A lone tryptophan lies among the helical residues of this site on CicA, a protein from an unclassified Prevotella. The site combines a largely hydrophobic helical face with polar, charged loops, and the binder is a helical minibinder of 75 residues. All structures and binding effects described here come from computation, not measurement.

Target sequence: MRENLVVFDFDGTLTTSDSFVRFALRSVGKSRFAGAVFRCAPYLAAWKCRLISGGRAKERLFAALYAGHSREWLLENGRDFARDIARLERPETVKALERHIADGDNVYIVSASLSEWIVPWANTRSVPADHVIATICEINGRGILTGRFASKNCYGAEKVRRLRQVTGDLSKYHITVYGDSKGDRELFAIAQNAIQIKS

Starting binder: GFSDFFDKNFSPEEVRRMARAKFDELRRNNPEFRRRFPDDGEDEIAALFRYNGLEEMLDFPPLVILLIAAFLAFL

The two are predicted to dock like this:
Amino acid sequence: MRENLVVFDFDGTLTTSDSFVRFALRSVGKSRFAGAVFRCAPYLAAWKCRLISGGRAKERLFAALYAGHSREWLLENGRDFARDIARLERPETVKALERHIADGDNVYIVSASLSEWIVPWANTRSVPADHVIATICEINGRGILTGRFASKNCYGAEKVRRLRQVTGDLSKYHITVYGDSKGDRELFAIAQNAIQIKS
Amino acid sequence: GFSDFFDKNFSPEEVRRMARAKFDELRRNNPEFRRRFPDDGEDEIAALFRYNGLEEMLDFPPLVILLIAAFLAFL
Repeated sequence: MRENLVVFDFDGTLTTSDSFVRFALRSVGKSRFAGAVFRCAPYLAAWKCRLISGGRAKERLFAALYAGHSREWLLENGRDFARDIARLERPETVKALERHIADGDNVYIVSASLSEWIVPWANTRSVPADHVIATICEINGRGILTGRFASKNCYGAEKVRRLRQVTGDLSKYHITVYGDSKGDRELFAIAQNAIQIKS
Repeated sequence: GFSDFFDKNFSPEEVRRMARAKFDELRRNNPEFRRRFPDDGEDEIAALFRYNGLEEMLDFPPLVILLIAAFLAFL
């Protein structure tokens, strides 16, 4: 009997909207967010012209918002955000996560968002930090965010690669995936039970 | 100049096209979004702003609104 591996996307699945935008507004405010978006216009244009990937464009927005801040500052904002994330939760999906935890299933969250705000929330739901697979930001020797990612954007096929890296041979598991669609296409393809959020 | 670069890539028409594509994608694939914005005639930029908690930024200068809308469509 294969062990149950249950994978949840975060944004759009456990939450009703994108956590990165919500977190940015909370952490730096409307004016700084608008300024960062303005400074990223060339990277958006490059992405639109297919000169750079979406992950690269996202990295540039992250840099415009957060480069030069300490990682501790980001984590503190993540802990604050986790307390308010209840307004963003999709109740049915969070209840499903809680049921899988209670059933003793092997539960992971796999997300293109950052660990610094997912992990504090995940811990309140008994999902430990090493079961959160997310985009990793780069930190210099002084604990300062450089503005770069230290991993690829954890999106699409990268979600599967990262999951396999952590859990090993996926064929050993009965895999259930909860996702919303586009960034989860490759995860759905490996699942025995793919649950696309519809209501 | 910068003005020419911006007009080529972020004209109101181009940004509206991007925003409409994202709006339609969300309505197909996100039941919460579809429930909240059931009318196909919704203003796509306003809908994307409201869905992402940016409704108070709809009073910002038009250029800022267009760039944010482009980012929301990108995300």

Each variant is made from the running best, initially the starting binder, and compared with it. Mutations always refer to the binder.

## P31T

P31, in binder helix 3, rests against target K198 and S199. The P31T variant is predicted to gain affinity and becomes the running best. T31 only grazes those residues and target R90, but binder N30 gains a hydrogen bond to R90. Removing the rigid proline may let this segment settle against the target's polar loops.

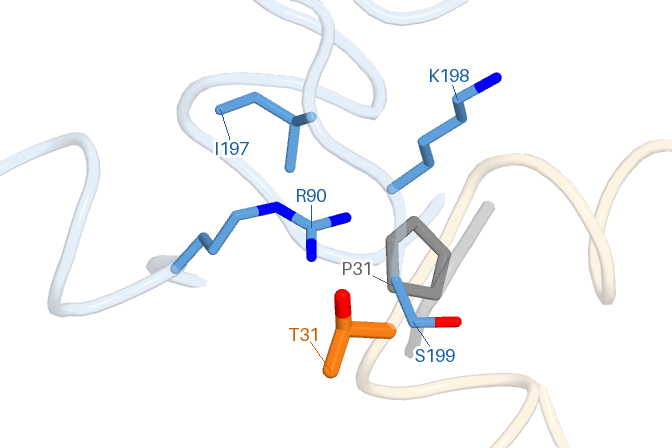
Close-up of P31T with target R90, I197, K198 and S199, showing the old side chain in gray, the new one in orange and target residues in blue. In every panel, a dashed line is a polar contact in that particular model; the discussion ignores those that don't recur across predictions.

## M57F

M57, in helix 5, lies against target K30, F33 and A34. Carrying M57F, the binder is expected to attach far less firmly, and the mutation is dropped. F57 touches target L25 and K30 but not F33 or A34, and binder F71 also loses target F33. A rigid ring probably cannot follow the surface that the flexible methionine fits.

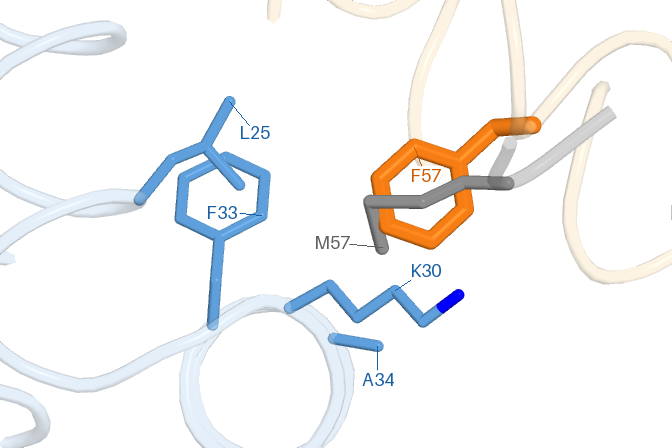
Close-up of M57F with target L25, K30, F33 and A34.

## L75Q

L75, the binder's C-terminal residue, contacts target D18. The L75Q variant is computed to associate far less readily than the running best and is set aside. It has no reliable modelled placement on the target. Glutamine may weaken the hydrophobic end of the binder, although the single leucine contact does not explain so large an effect.

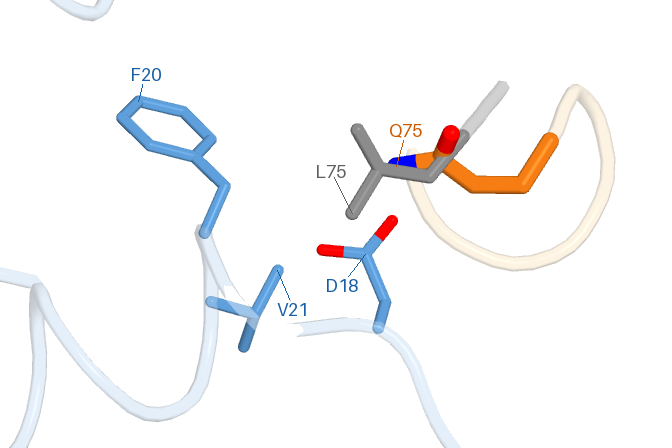
Close-up of L75Q with target D18, F20 and V21.

## G53T

G53, in the loop between helices 4 and 5, makes only glancing contact with target R22 and L25. G53T is predicted to cause a large loss of affinity, so glycine stays. The variant's position on the target is uncertain. The turn may need a backbone conformation that favors glycine, or it may lack room for a side chain.

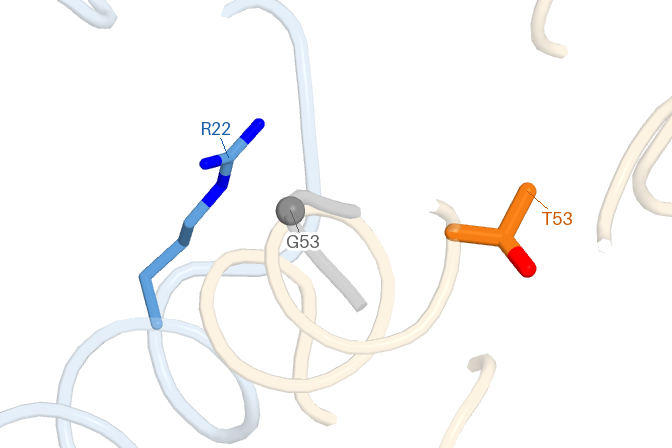
Close-up of G53T with target R22, the variant overlaid on the earlier design's pose.

## L72F

L72, in helix 6, sits against target V21. With L72F, modelled attachment is much less firm, and leucine is retained. No dependable bound arrangement emerges. Both side chains are hydrophobic, so the likely difficulty is fitting a larger, flat ring beside V21 or within the binder itself.

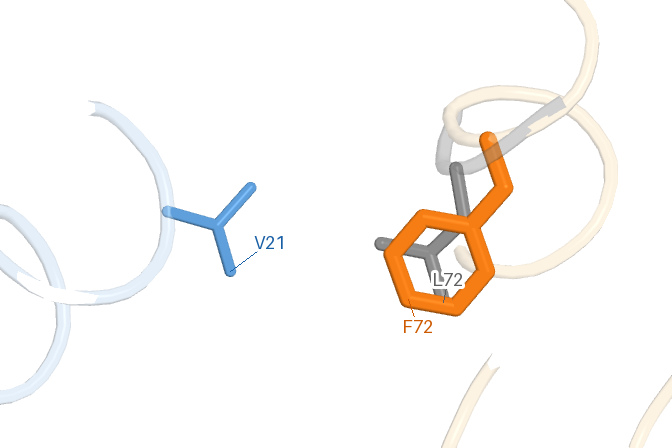
Close-up of L72F with target V21.

## F74M

F74, near the end of helix 6, contacts target L44, W47, G54, A57 and K58. The F74M variant is expected to associate more readily and becomes the running best. M74 keeps W47, G54 and A57, and binder M18 now also reaches the tryptophan. Elsewhere, binder F10 loses target A41, binder F71 loses target F33, and binder R36 approaches the like-charged target R22. A flexible side chain may fit better around W47, which would make fit more important than the extent of contact.

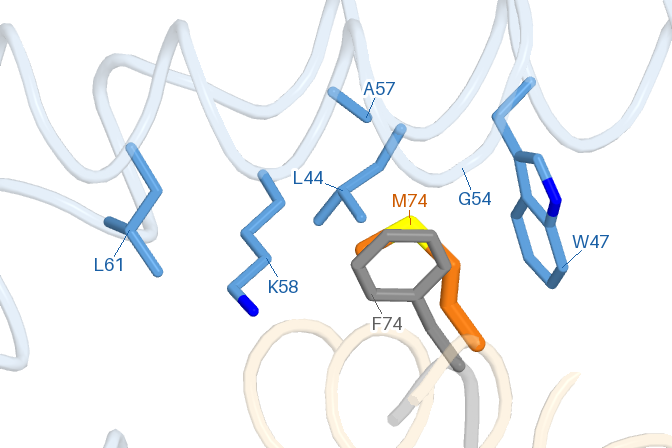
Close-up of F74M with target L44, W47, G54, A57, K58 and L61.

## T31R

In the running best, T31 lightly brushes target R90. The T31R variant is predicted to keep about the same affinity and is not adopted. R31 forms a salt bridge with target E92, and binder R36 no longer sits close to target R22. An exposed salt bridge may barely repay the cost of shedding water. The similar results for threonine and arginine suggest that the earlier gain came mainly from removing proline.

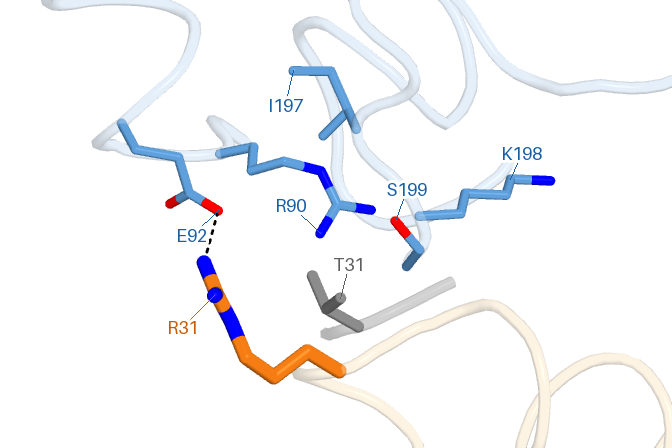
Close-up of T31R with target R90, E92, I197, K198 and S199.

## N52D

N52, in helix 4, skims target D18, V21 and R22. Carrying N52D, the binder is computed to attach far less firmly, so asparagine stays. The complex cannot be modelled with confidence. Aspartate is similar in size but loses a hydrogen-bond donor and adds a negative charge, which may be costly beside D18 and the nonpolar V21 despite the nearby arginine.

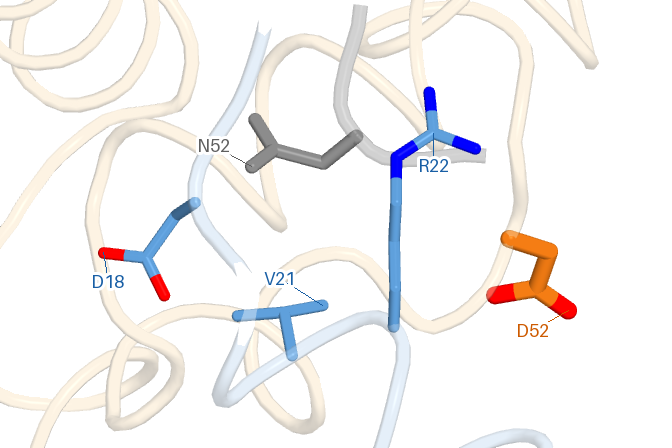
Close-up of N52D with target D18, V21 and R22, the variant overlaid on the earlier design's pose.

## E32D

E32, in helix 3, leans on target T16. The E32D variant is expected to associate about as readily as the running best, which stands. D32 keeps the T16 contact, suggesting that it does not require the full length of glutamate.

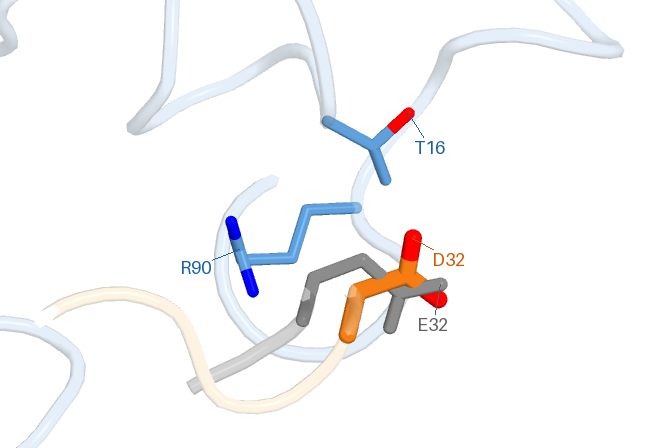
Close-up of E32D with target T16 and R90.

## M57A

M57A shortens the helix 5 methionine that spans target K30, F33 and A34. The predicted loss of affinity is large, and the mutation is rejected. A57 makes no consistent target contact, and binder E56 loses its salt bridge with K30, although binder F60 now touches that lysine. Taken with M57F, this suggests that the position needs both reach and flexibility.

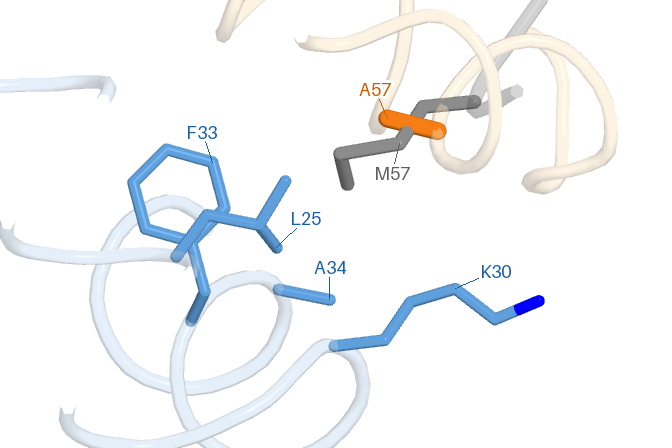
Close-up of M57A with target L25, K30, F33 and A34.

## G53A

G53A adds a methyl group to the loop glycine that grazes target R22 and L25. The binder is modelled as attaching far less firmly, and glycine again stays. As with threonine, no trustworthy bound position is found. That even a methyl group is so costly supports a need for glycine's backbone freedom or minimal size.

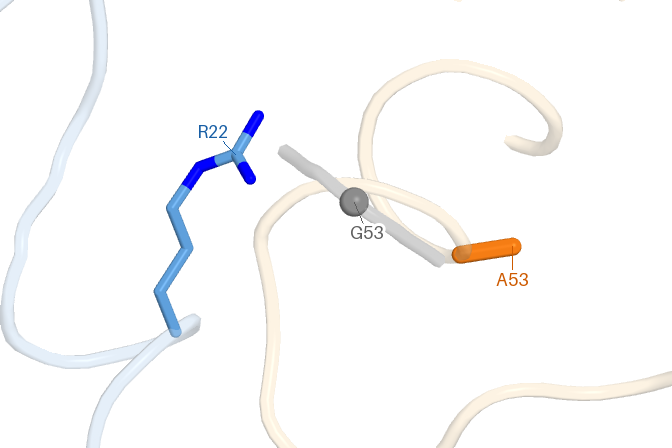
Close-up of G53A with target R22, the variant overlaid on the earlier design's pose.

## E56D

E56, in helix 5, forms a salt bridge with target K30. Predicted association is about as ready with E56D as without it, and the mutation is not kept. The shorter D56 only just reaches K30. The salt bridge therefore seems to contribute little, and its loss is unlikely to account for the M57A result.

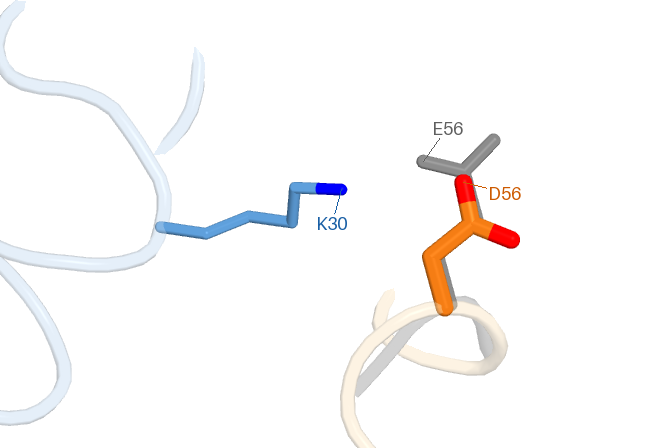
Close-up of E56D with target K30.

## E32Q

E32Q removes the charge from the helix 3 residue next to target T16. The variant is expected to match the affinity of the running best, so glutamate remains. Q32 still touches T16, and small contact gains elsewhere, including binder M74 with target L44, bring no net benefit. Together with E32D, this suggests that neither exact length nor charge is critical here.

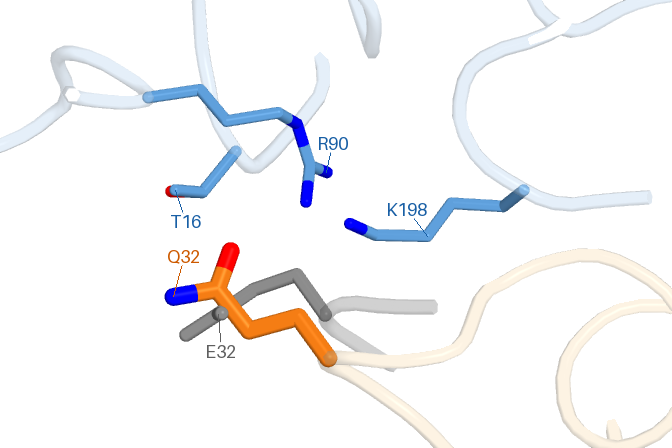
Close-up of E32Q with target T16, R90 and K198.

## E25K

E25, in helix 2, forms a salt bridge with target K182. Carrying E25K, the binder is computed to attach with about equal firmness, and the running best is unchanged. K25 makes only marginal contact with K182. Two flexible lysines can probably turn away from each other into solvent, and the original charge pair appears dispensable.

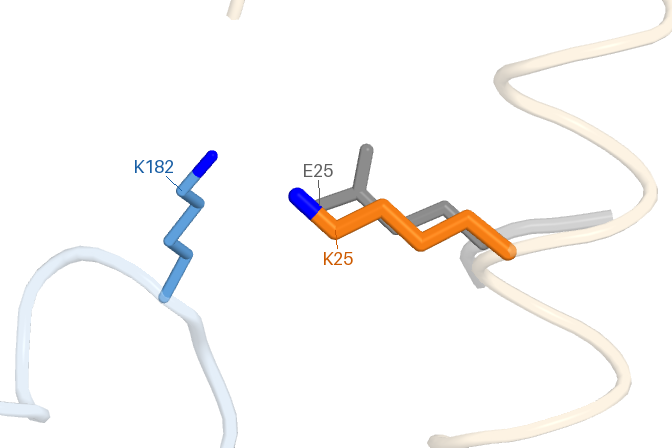
Close-up of E25K with target K182.

## Y51P

Y51, in helix 4, lies against target T16 and S17, hydrogen bonds to the T16 backbone, and uses its own backbone to bond with target R22. The Y51P variant is predicted to associate far less readily and is discarded. Its binding mode is unresolved. Proline removes the ring and hydroxyl and may also distort the helix, and these effects cannot be separated.

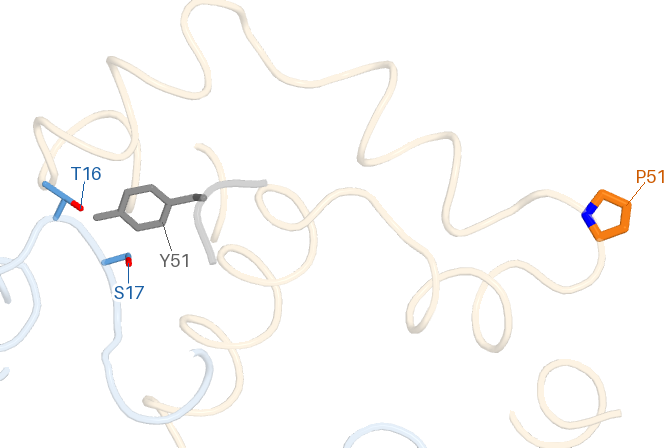
Close-up of Y51P with target T16 and S17, the variant overlaid on the earlier design's pose.

## L54K

L54, in helix 5, nestles among target V21, L25 and F33. The L54K variant is expected to lose much affinity, and leucine is kept. No convincing complex is obtained. Lysine would probably bury a charge among nonpolar side chains that cannot compensate for it.

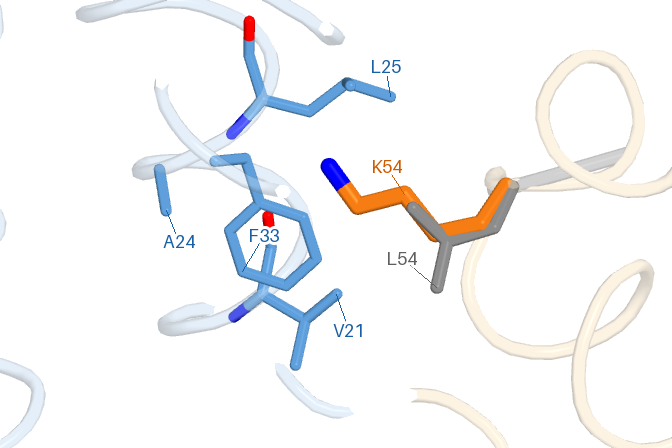
Close-up of L54K with target V21, A24, L25 and F33, the variant overlaid on the earlier design's pose.

## F6R

F6, in helix 1, has no persistent contact with the target. Carrying F6R, the binder is predicted to attach more firmly, and this variant becomes the running best. R6 has no persistent contact either, but binder E25 now lies against target K182, while binder N29 meets target S181 and forms a backbone hydrogen bond with target Q196. The effect is presumably indirect, perhaps a shift in how the binder's helices sit, and the contacts do not establish its cause.

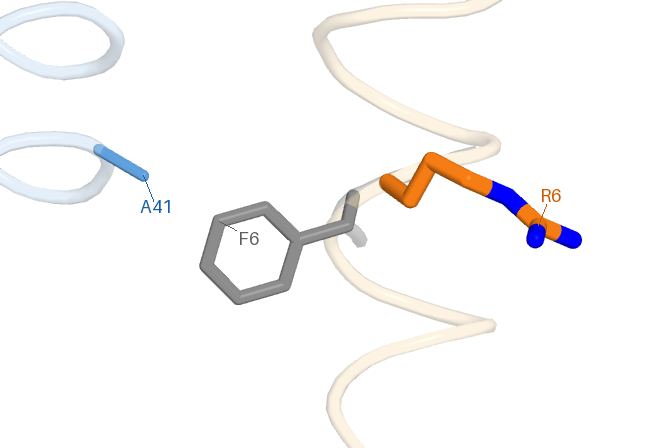
Close-up of F6R with target A41.

## The best design

The best design carries P31T, F74M and F6R. Its predicted binding is far better than that of the starting binder, and its interface is modelled with confidence. In this complex, binder T31 hydrogen bonds to target R90, D180 and the backbone of I197.

Final binder: GFSDFRDKNFSPEEVRRMARAKFDELRRNNTEFRRRFPDDGEDEIAALFRYNGLEEMLDFPPLVILLIAAFLAML

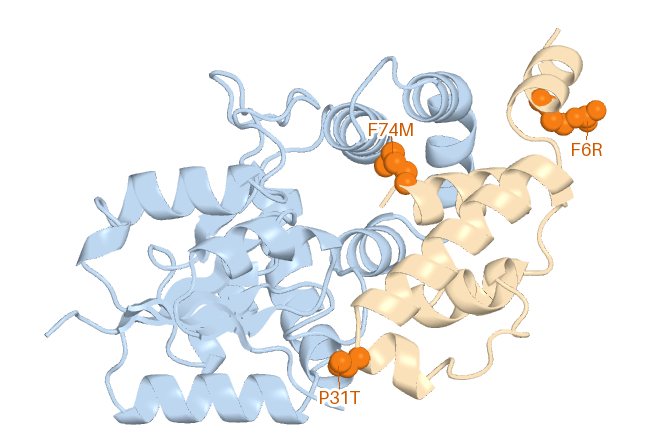
The whole final complex, with the target in pale blue, the binder in pale orange and side chains that differ from the start as orange spheres.

## What the target wants

The predictions favor closely fitted hydrophobic side chains on the target's helical face: binder L54 against V21, L25 and F33, binder M57 across K30, F33 and A34, binder L72 near V21, and binder M74 beside W47. Methionine is preferred to phenylalanine at both 57 and 74. Binder F5, F10, L67, I68 and F71 extend this nonpolar surface, although they are not tested by mutation.

Near target T16 to R22, the predictions favor keeping the binder's hydrogen-bonding Y51, neutral N52, G53 and terminal L75. They disfavor proline at 51, a negative charge at 52, even a small side chain at 53, lysine at 54, alanine at 57, an aromatic ring at 72 and glutamine at 75.

The polar edge appears more permissive. Threonine or arginine is favored over proline at binder position 31, position 32 tolerates aspartate or glutamine, and the salt bridges from positions 25 and 56 add little predicted affinity. Away from direct contact, arginine is favored over phenylalanine at binder position 6.